The target is the SecDF P1 head subdomain domain-containing protein from Rhodothermales.

Target sequence: MPDPAPPPSPDVAPPTDVVLAGEGLVVTVGTESLRLGADAVRAVERIEDAYMGPTLAVVLTDAAAERFAEMTGANVGKQVVVTLDGGVLIALTVQGRITDGQLPVPVGPGGPEDLERRVREAVVAR

Starting binder: NRSSKYNILIFWYQAFEFEIHQLVGEKMTEEQKKEFRKLREEFVELLKKIDVDEEFLRENFAKMRKLAKEKRPEELLEQFRKLVEELRKKAQ

Modelled complex:
Amino acid sequence: MPDPAPPPSPDVAPPTDVVLAGEGLVVTVGTESLRLGADAVRAVERIEDAYMGPTLAVVLTDAAAERFAEMTGANVGKQVVVTLDGGVLIALTVQGRITDGQLPVPVGPGGPEDLERRVREAVVAR
Amino acid sequence: NRSSKYNILIFWYQAFEFEIHQLVGEKMTEEQKKEFRKLREEFVELLKKIDVDEEFLRENFAKMRKLAKEKRPEELLEQFRKLVEELRKKAQ
Repeated sequence: MPDPAPPPSPDVAPPTDVVLAGEGLVVTVGTESLRLGADAVRAVERIEDAYMGPTLAVVLTDAAAERFAEMTGANVGKQVVVTLDGGVLIALTVQGRITDGQLPVPVGPGGPEDLERRVREAVVAR
Repeated sequence: NRSSKYNILIFWYQAFEFEIHQLVGEKMTEEQKKEFRKLREEFVELLKKIDVDEEFLRENFAKMRKLAKEKRPEELLEQFRKLVEELRKKAQ
């Protein structure tokens, strides 16, 4: 059974306007969603982030990155929520357009190898 | 008004904050949460003013994450206070 989503940041209201997507890796901004499959994701990179340490960077294709920038630019003040098979991996508040074409997914506490493997499988899923 | 670099930096910082509260939020008092928000507000403002050294941030956030994993919220806050103080000095 997948773990339930961690609670959002204390400054962020609960994600009441977020629609949990079904199967797969999905990013939702306000009411707009983008499936993060093979057409949207160029790479999943394990990085040592300056802030979080071990992190998965979901690197978007140019087309998906442009779409994500549009979604974030149109929804300032709303949440960005990344789900895997309906379970929330991370929830953030839009401060403005996000143009670097990357989505952070922290490898959480006790972060099992399972999460990274599951994310990589979801991106390339048949 | 904001550069895309700043938006990206804050976006990644929020991912860090999400992890911190996932790890230790249940152990924080309301006063500690209030102080954390106050420190974050100042941190965010300081990031507008300085071109921060990534290695410096990495070292400080790694210490904060360790304290969060160990359920030590007051020491986490002390570390964040020190980080913000160091950024104040760099902004002068």

Nothing here is measured: every structure and every effect on binding is a model's prediction.

## Mutant 1: F18->I and R65->Q

We begin with binder F18, which rests against target I90 and A91, and binder R65, which contacts target M52 and hydrogen-bonds to its backbone. Relative to the parent sequence, F18->I with R65->Q makes the predicted interaction far weaker. The binder can no longer be placed reliably. Either shorter side chain might miss its partner, and we keep neither.

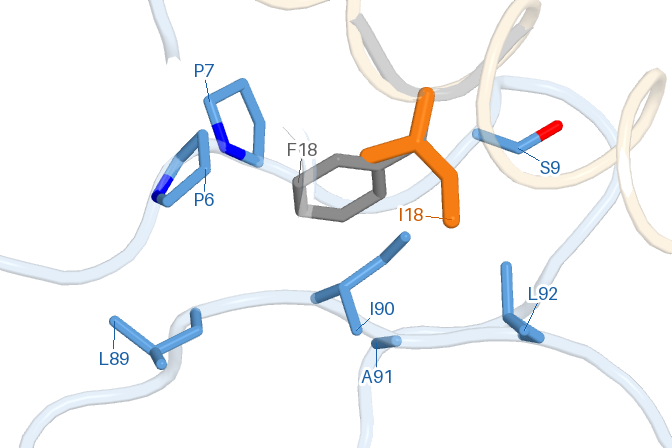
F18->I overlaid on the parent pose, with the old side chain gray, the new one orange, and target residues, including I90 and A91, blue. Each close-up shows one of several predicted models, with close polar atoms joined by dashes; a bond that most other predictions lack is treated as absent in the text.

## Mutant 2: N7->R and R40->P

Binder N7 touches target G96 and hydrogen-bonds to the R97 backbone, while binder R40 forms a salt bridge with target D11. With N7->R and R40->P, the modelled complex seems much more loosely bound. Its arrangement is uncertain. Proline may disrupt helix 2, but losing the asparagine could also matter.

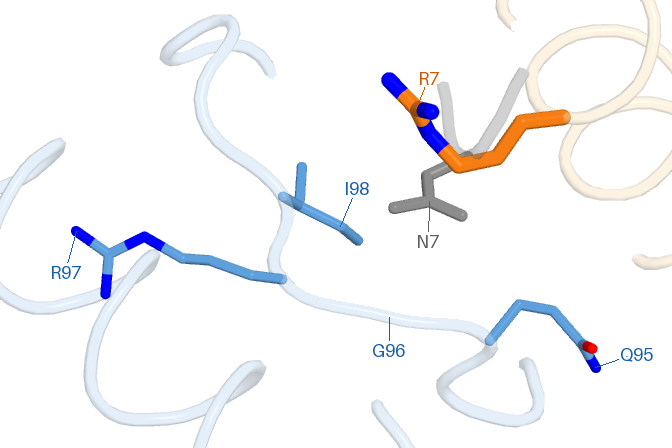
N7->R beside target Q95, G96, R97 and I98.

## Mutant 3: Q14->L

Binder Q14 lies against target L92 and T93, hydrogen-bonding to the latter's backbone. In the Q14->L mutant, predicted recognition of the target is far poorer. No dependable placement emerges. Leucine's side chain cannot hydrogen-bond, which suggests that the glutamine helps anchor helix 1.

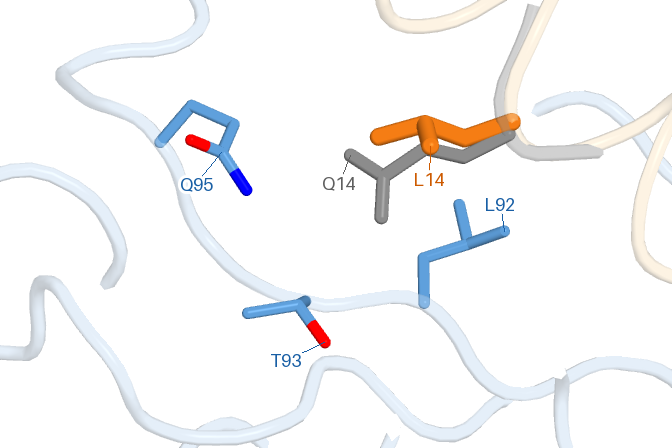
Q14->L overlaid on the parent pose, near target L92, T93 and Q95.

## Mutant 4: Y13->W

Next door, binder Y13 only grazes target Y51. Computed affinity after Y13->W stands about level with that of the parent sequence, which we keep. Tryptophan finds no lasting partner, so its bulk probably adds little. Elsewhere, some contacts with target Y51 and M52 disappear, while binder R65 gains target G53.

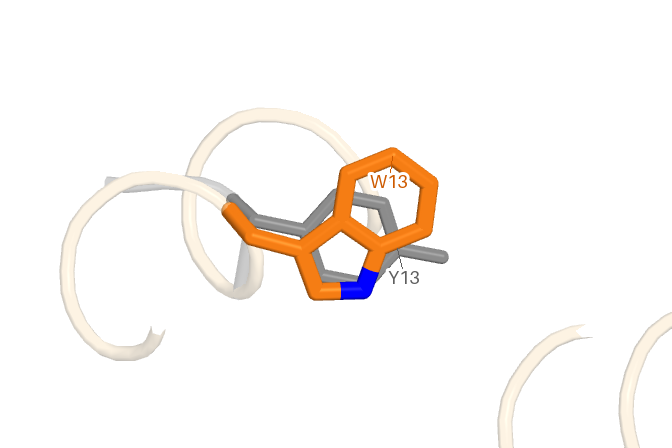
Y13->W, with no target residue close enough to draw.

## Mutant 5: A15->L and F16->L

Binder A15 sits against target P104, and binder F16 against target M52. Relative to the parent sequence, A15->L with F16->L makes the predicted interaction much weaker. The binding geometry becomes uncertain. Leucine may be too large for position 15, though we cannot separate that from losing the aromatic ring.

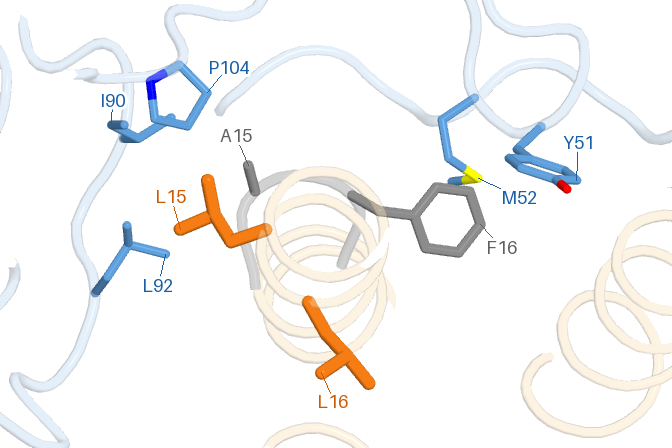
A15->L and F16->L near target Y51, M52 and P104.

## Mutant 6: W12->F and F18->M

Binder W12 touches target I47, T55 and P104, and binder F18 covers target I90 and A91. With W12->F and F18->M, the modelled complex seems far more loosely bound. We get no trustworthy picture of the contacts. Either mutation may remove aromatic surface that the fit depends on.

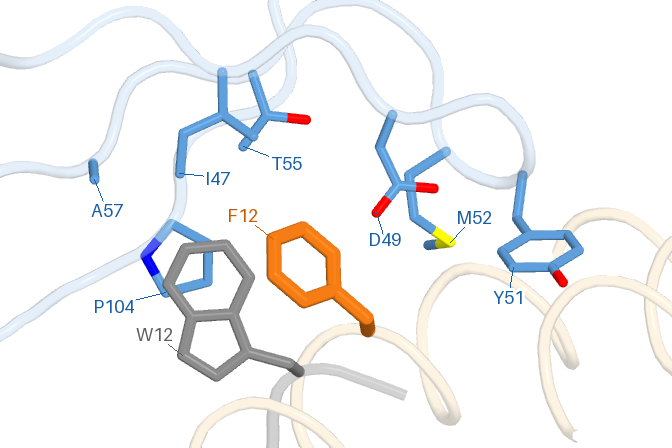
W12->F near target I47, T55 and P104.

## Mutant 7: L9->E and A15->G

Binder L9 leans on target Y51, and binder A15 on target P104. In the mutant with L9->E and A15->G, predicted recognition is far better, and this becomes our parent sequence.

Binder E9 still touches target Y51 and now hydrogen-bonds to it, while binder G15 just brushes target M52, I90 and L92. The binder shifts: its W12 and E19 reach target M52, and its Y13 settles against target Y51, although its F16, L23 and R65 lose some interactions. Glycine may let the helix reseat while glutamate holds the tyrosine, but neither earns the credit alone.

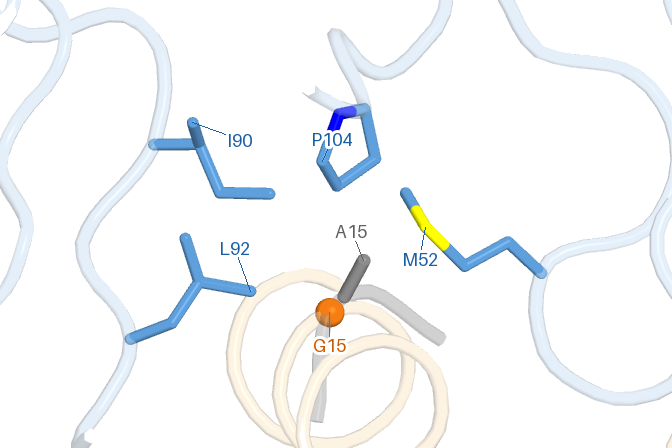
A15->G near target M52, I90, L92 and P104.

## Mutant 8: E9->Y and R65->K

Binder E9 hydrogen-bonds to target Y51, and binder R65 now bonds to that tyrosine's backbone while touching target M52. Expected affinity after E9->Y and R65->K stands far below that of the parent sequence. The binder's position is unresolved. Either change could disturb the hydrogen bonding around target Y51.

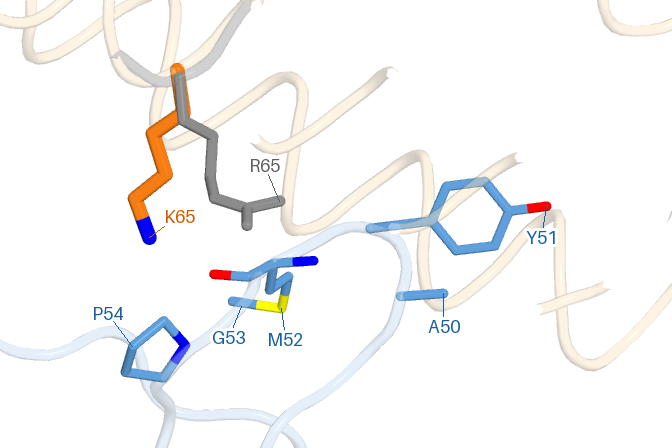
R65->K overlaid on the parent pose, near target A50, Y51 and M52.

## Mutant 9: E9->D

Now we change only binder E9, the partner of target Y51, keeping its charge. Relative to the parent sequence, E9->D makes the predicted interaction far weaker. No reliable complex emerges. Aspartate is one methylene shorter, so reach probably matters here, although its lower helix propensity could contribute.

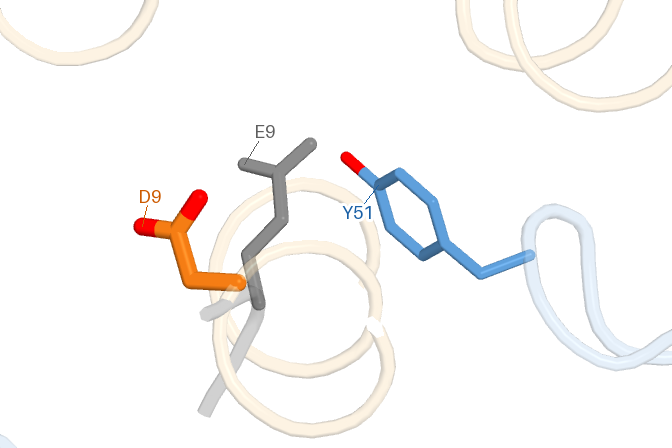
E9->D overlaid on the parent pose, beside target Y51.

## Mutant 10: F18->Q and E54->I

Binder F18 spans target L89, I90 and A91, while binder E54, on helix 3, skims target A50. With F18->Q and E54->I, the modelled complex seems much more loosely bound. The contacts are uncertain. Polar glutamine plausibly suits that hydrophobic strand poorly, but the second mutation may share the blame.

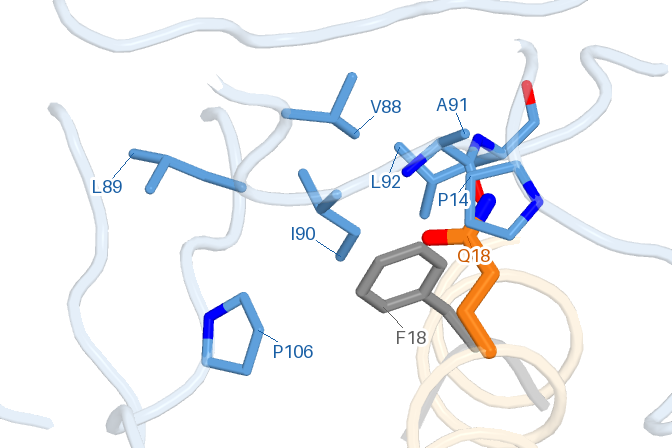
F18->Q overlaid on the parent pose, near target L89, I90 and A91.

## Mutant 11: I8->N and H21->E

Binder I8 touches target D100, and binder H21 has no consistent partner. In the mutant with I8->N and H21->E, predicted recognition is better, so we carry both forward.

Binder N8 keeps that contact and hydrogen-bonds to both the backbone and side chain of target T99. Binder W12 also gains a hydrogen bond to target D100. These bonds offer a plausible explanation, but binder E21, though without a steady contact, could help through charge or helix stability.

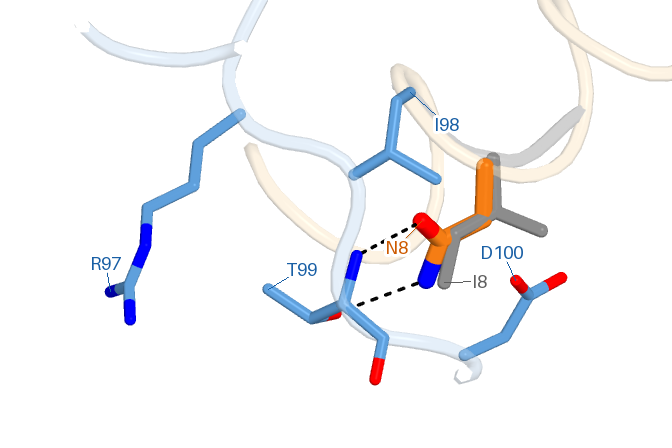
I8->N beside target R97, I98, T99 and D100.

## Mutant 12: E17->K

Here we reverse the charge of binder E17, which makes no persistent target contact. Computed affinity after E17->K stands far below that of the parent sequence. The lysine only grazes target D11, and the contacts do not explain the loss.

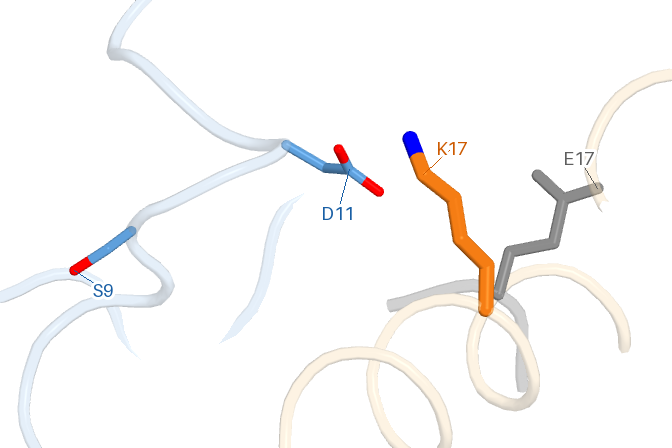
E17->K near target S9 and D11.

## Mutant 13: N8->H and R65->N

Binder N8 hydrogen-bonds to target T99, and binder R65 to the backbone of target Y51. Relative to the parent sequence, N8->H with R65->N makes the predicted interaction much weaker. The model cannot settle on a placement, perhaps because the hold on one or both target loops is lost.

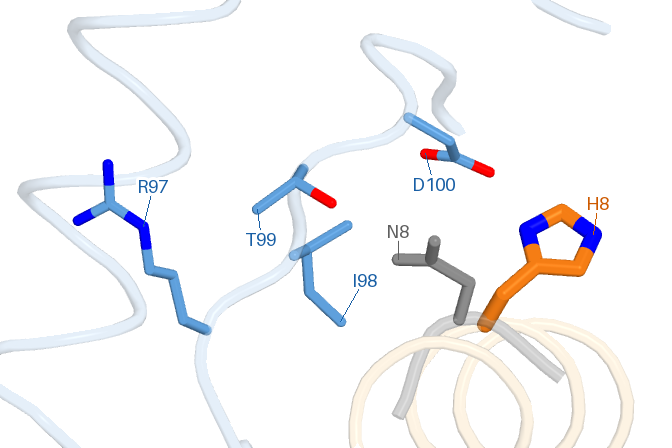
N8->H near target T99 and D100.

## Mutant 14: I10->T and R37->K

Binder I10 rests on target Q95, while binder R37, on helix 2, has no regular target contact. With I10->T and R37->K, the modelled complex seems far more loosely bound. Its geometry is unclear. Threonine might reduce packing or destabilize helix 1, but we cannot isolate its effect.

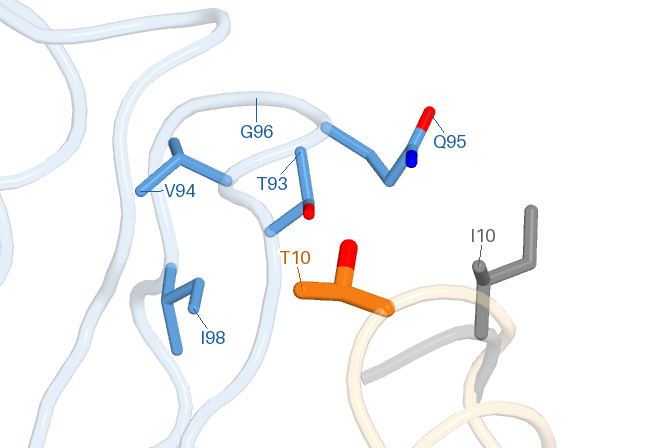
I10->T near target V94, Q95 and G96.

## Mutant 15: N8->H

We return to binder N8, which engages target T99 and D100, and change it alone. In the N8->H mutant, predicted recognition is far poorer. Histidine hydrogen-bonds to target D100 but gives up T99. The binder shifts, its K69 reaching target P109 while its F11, W12 and Q14 lose interactions. The ring apparently cannot reproduce asparagine's bonding geometry, which could also account for mutant 13.

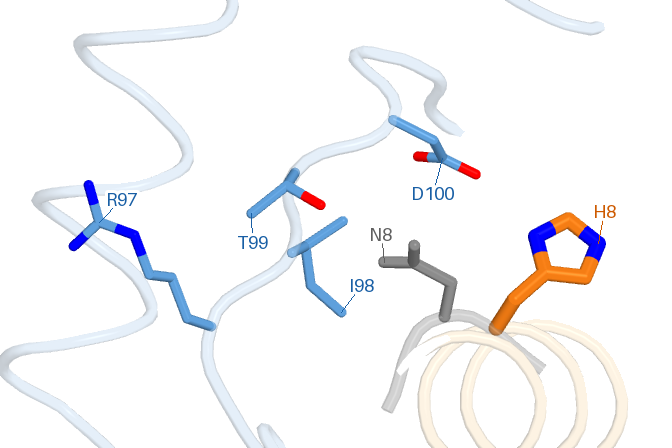
N8->H beside target R97, I98, T99 and D100.

## Mutant 16: E19->I

Binder E19 lies against target M52 and P106. Predicted affinity after E19->I stands above that of the parent sequence, and we adopt the mutation. Isoleucine keeps the same nonpolar partners, which probably suit it better than they suit a carboxylate. Elsewhere, binder S4 reaches target T99, binder F18 reaches target V88, and binder R65 hydrogen-bonds to the backbone of target A50.

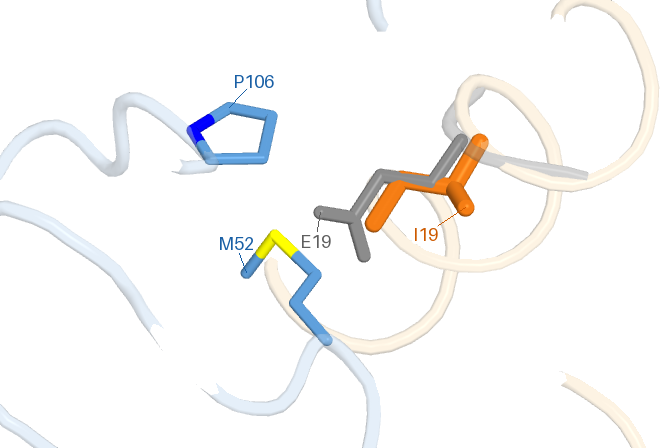
E19->I beside target M52 and P106.

## Mutant 17: L23->E

In this parent sequence, binder L23 touches target P109. With L23->E, the modelled complex seems about as tightly bound, and we retain leucine. Glutamate makes no lasting contact, suggesting that this edge of the interface contributes little.

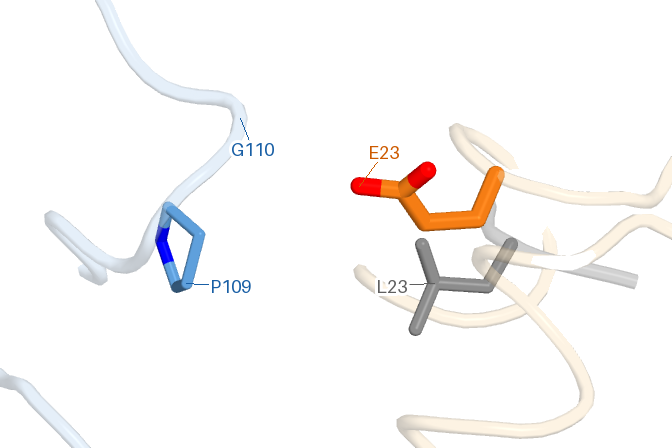
L23->E near target P109 and G110.

## What this target wants

Our best design carries I8->N, L9->E, A15->G, E19->I and H21->E. It is predicted to bind far better than the starting binder, with a confidently modelled interface.

Final binder: NRSSKYNNEIFWYQGFEFIIEQLVGEKMTEEQKKEFRKLREEFVELLKKIDVDEEFLRENFAKMRKLAKEKRPEELLEQFRKLVEELRKKAQ

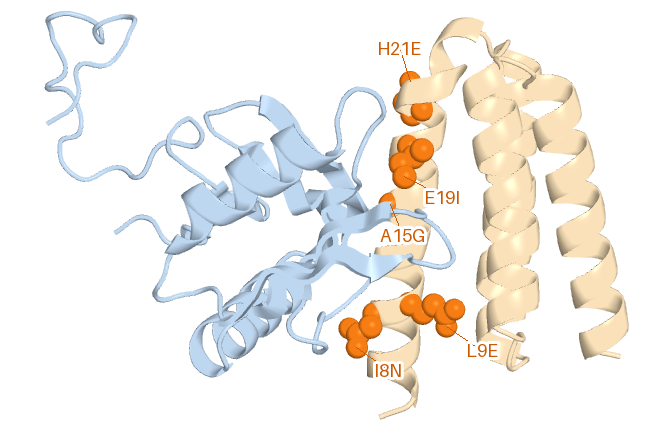
The final complex, with the target pale blue, the binder pale orange, and side chains that differ from the start as orange spheres.

The predictions favor a binder whose first helix combines hydrophobic packing with well-placed hydrogen bonds. Binder F11, never mutated here, nestles among target F68, V80, L92, I98, L103 and P104. Aromatic binder residues W12 and F18 cover the target's strands, and a nonpolar side chain at binder position 19 suits target M52 and P106.

For hydrogen bonds, the predictions favor binder N8 facing target T99, binder E9 reaching target Y51, and binder Q14 meeting the target T93 backbone. A tiny residue at binder position 15 and arginine at 65 also appear suitable, though these positions, like 12 and 18, change only in double mutants.

They disfavor histidine at binder position 8, the shorter aspartate at 9 and leucine at 14. They also disfavor lysine at 17, a reminder that a position without steady target contact is not necessarily free to change.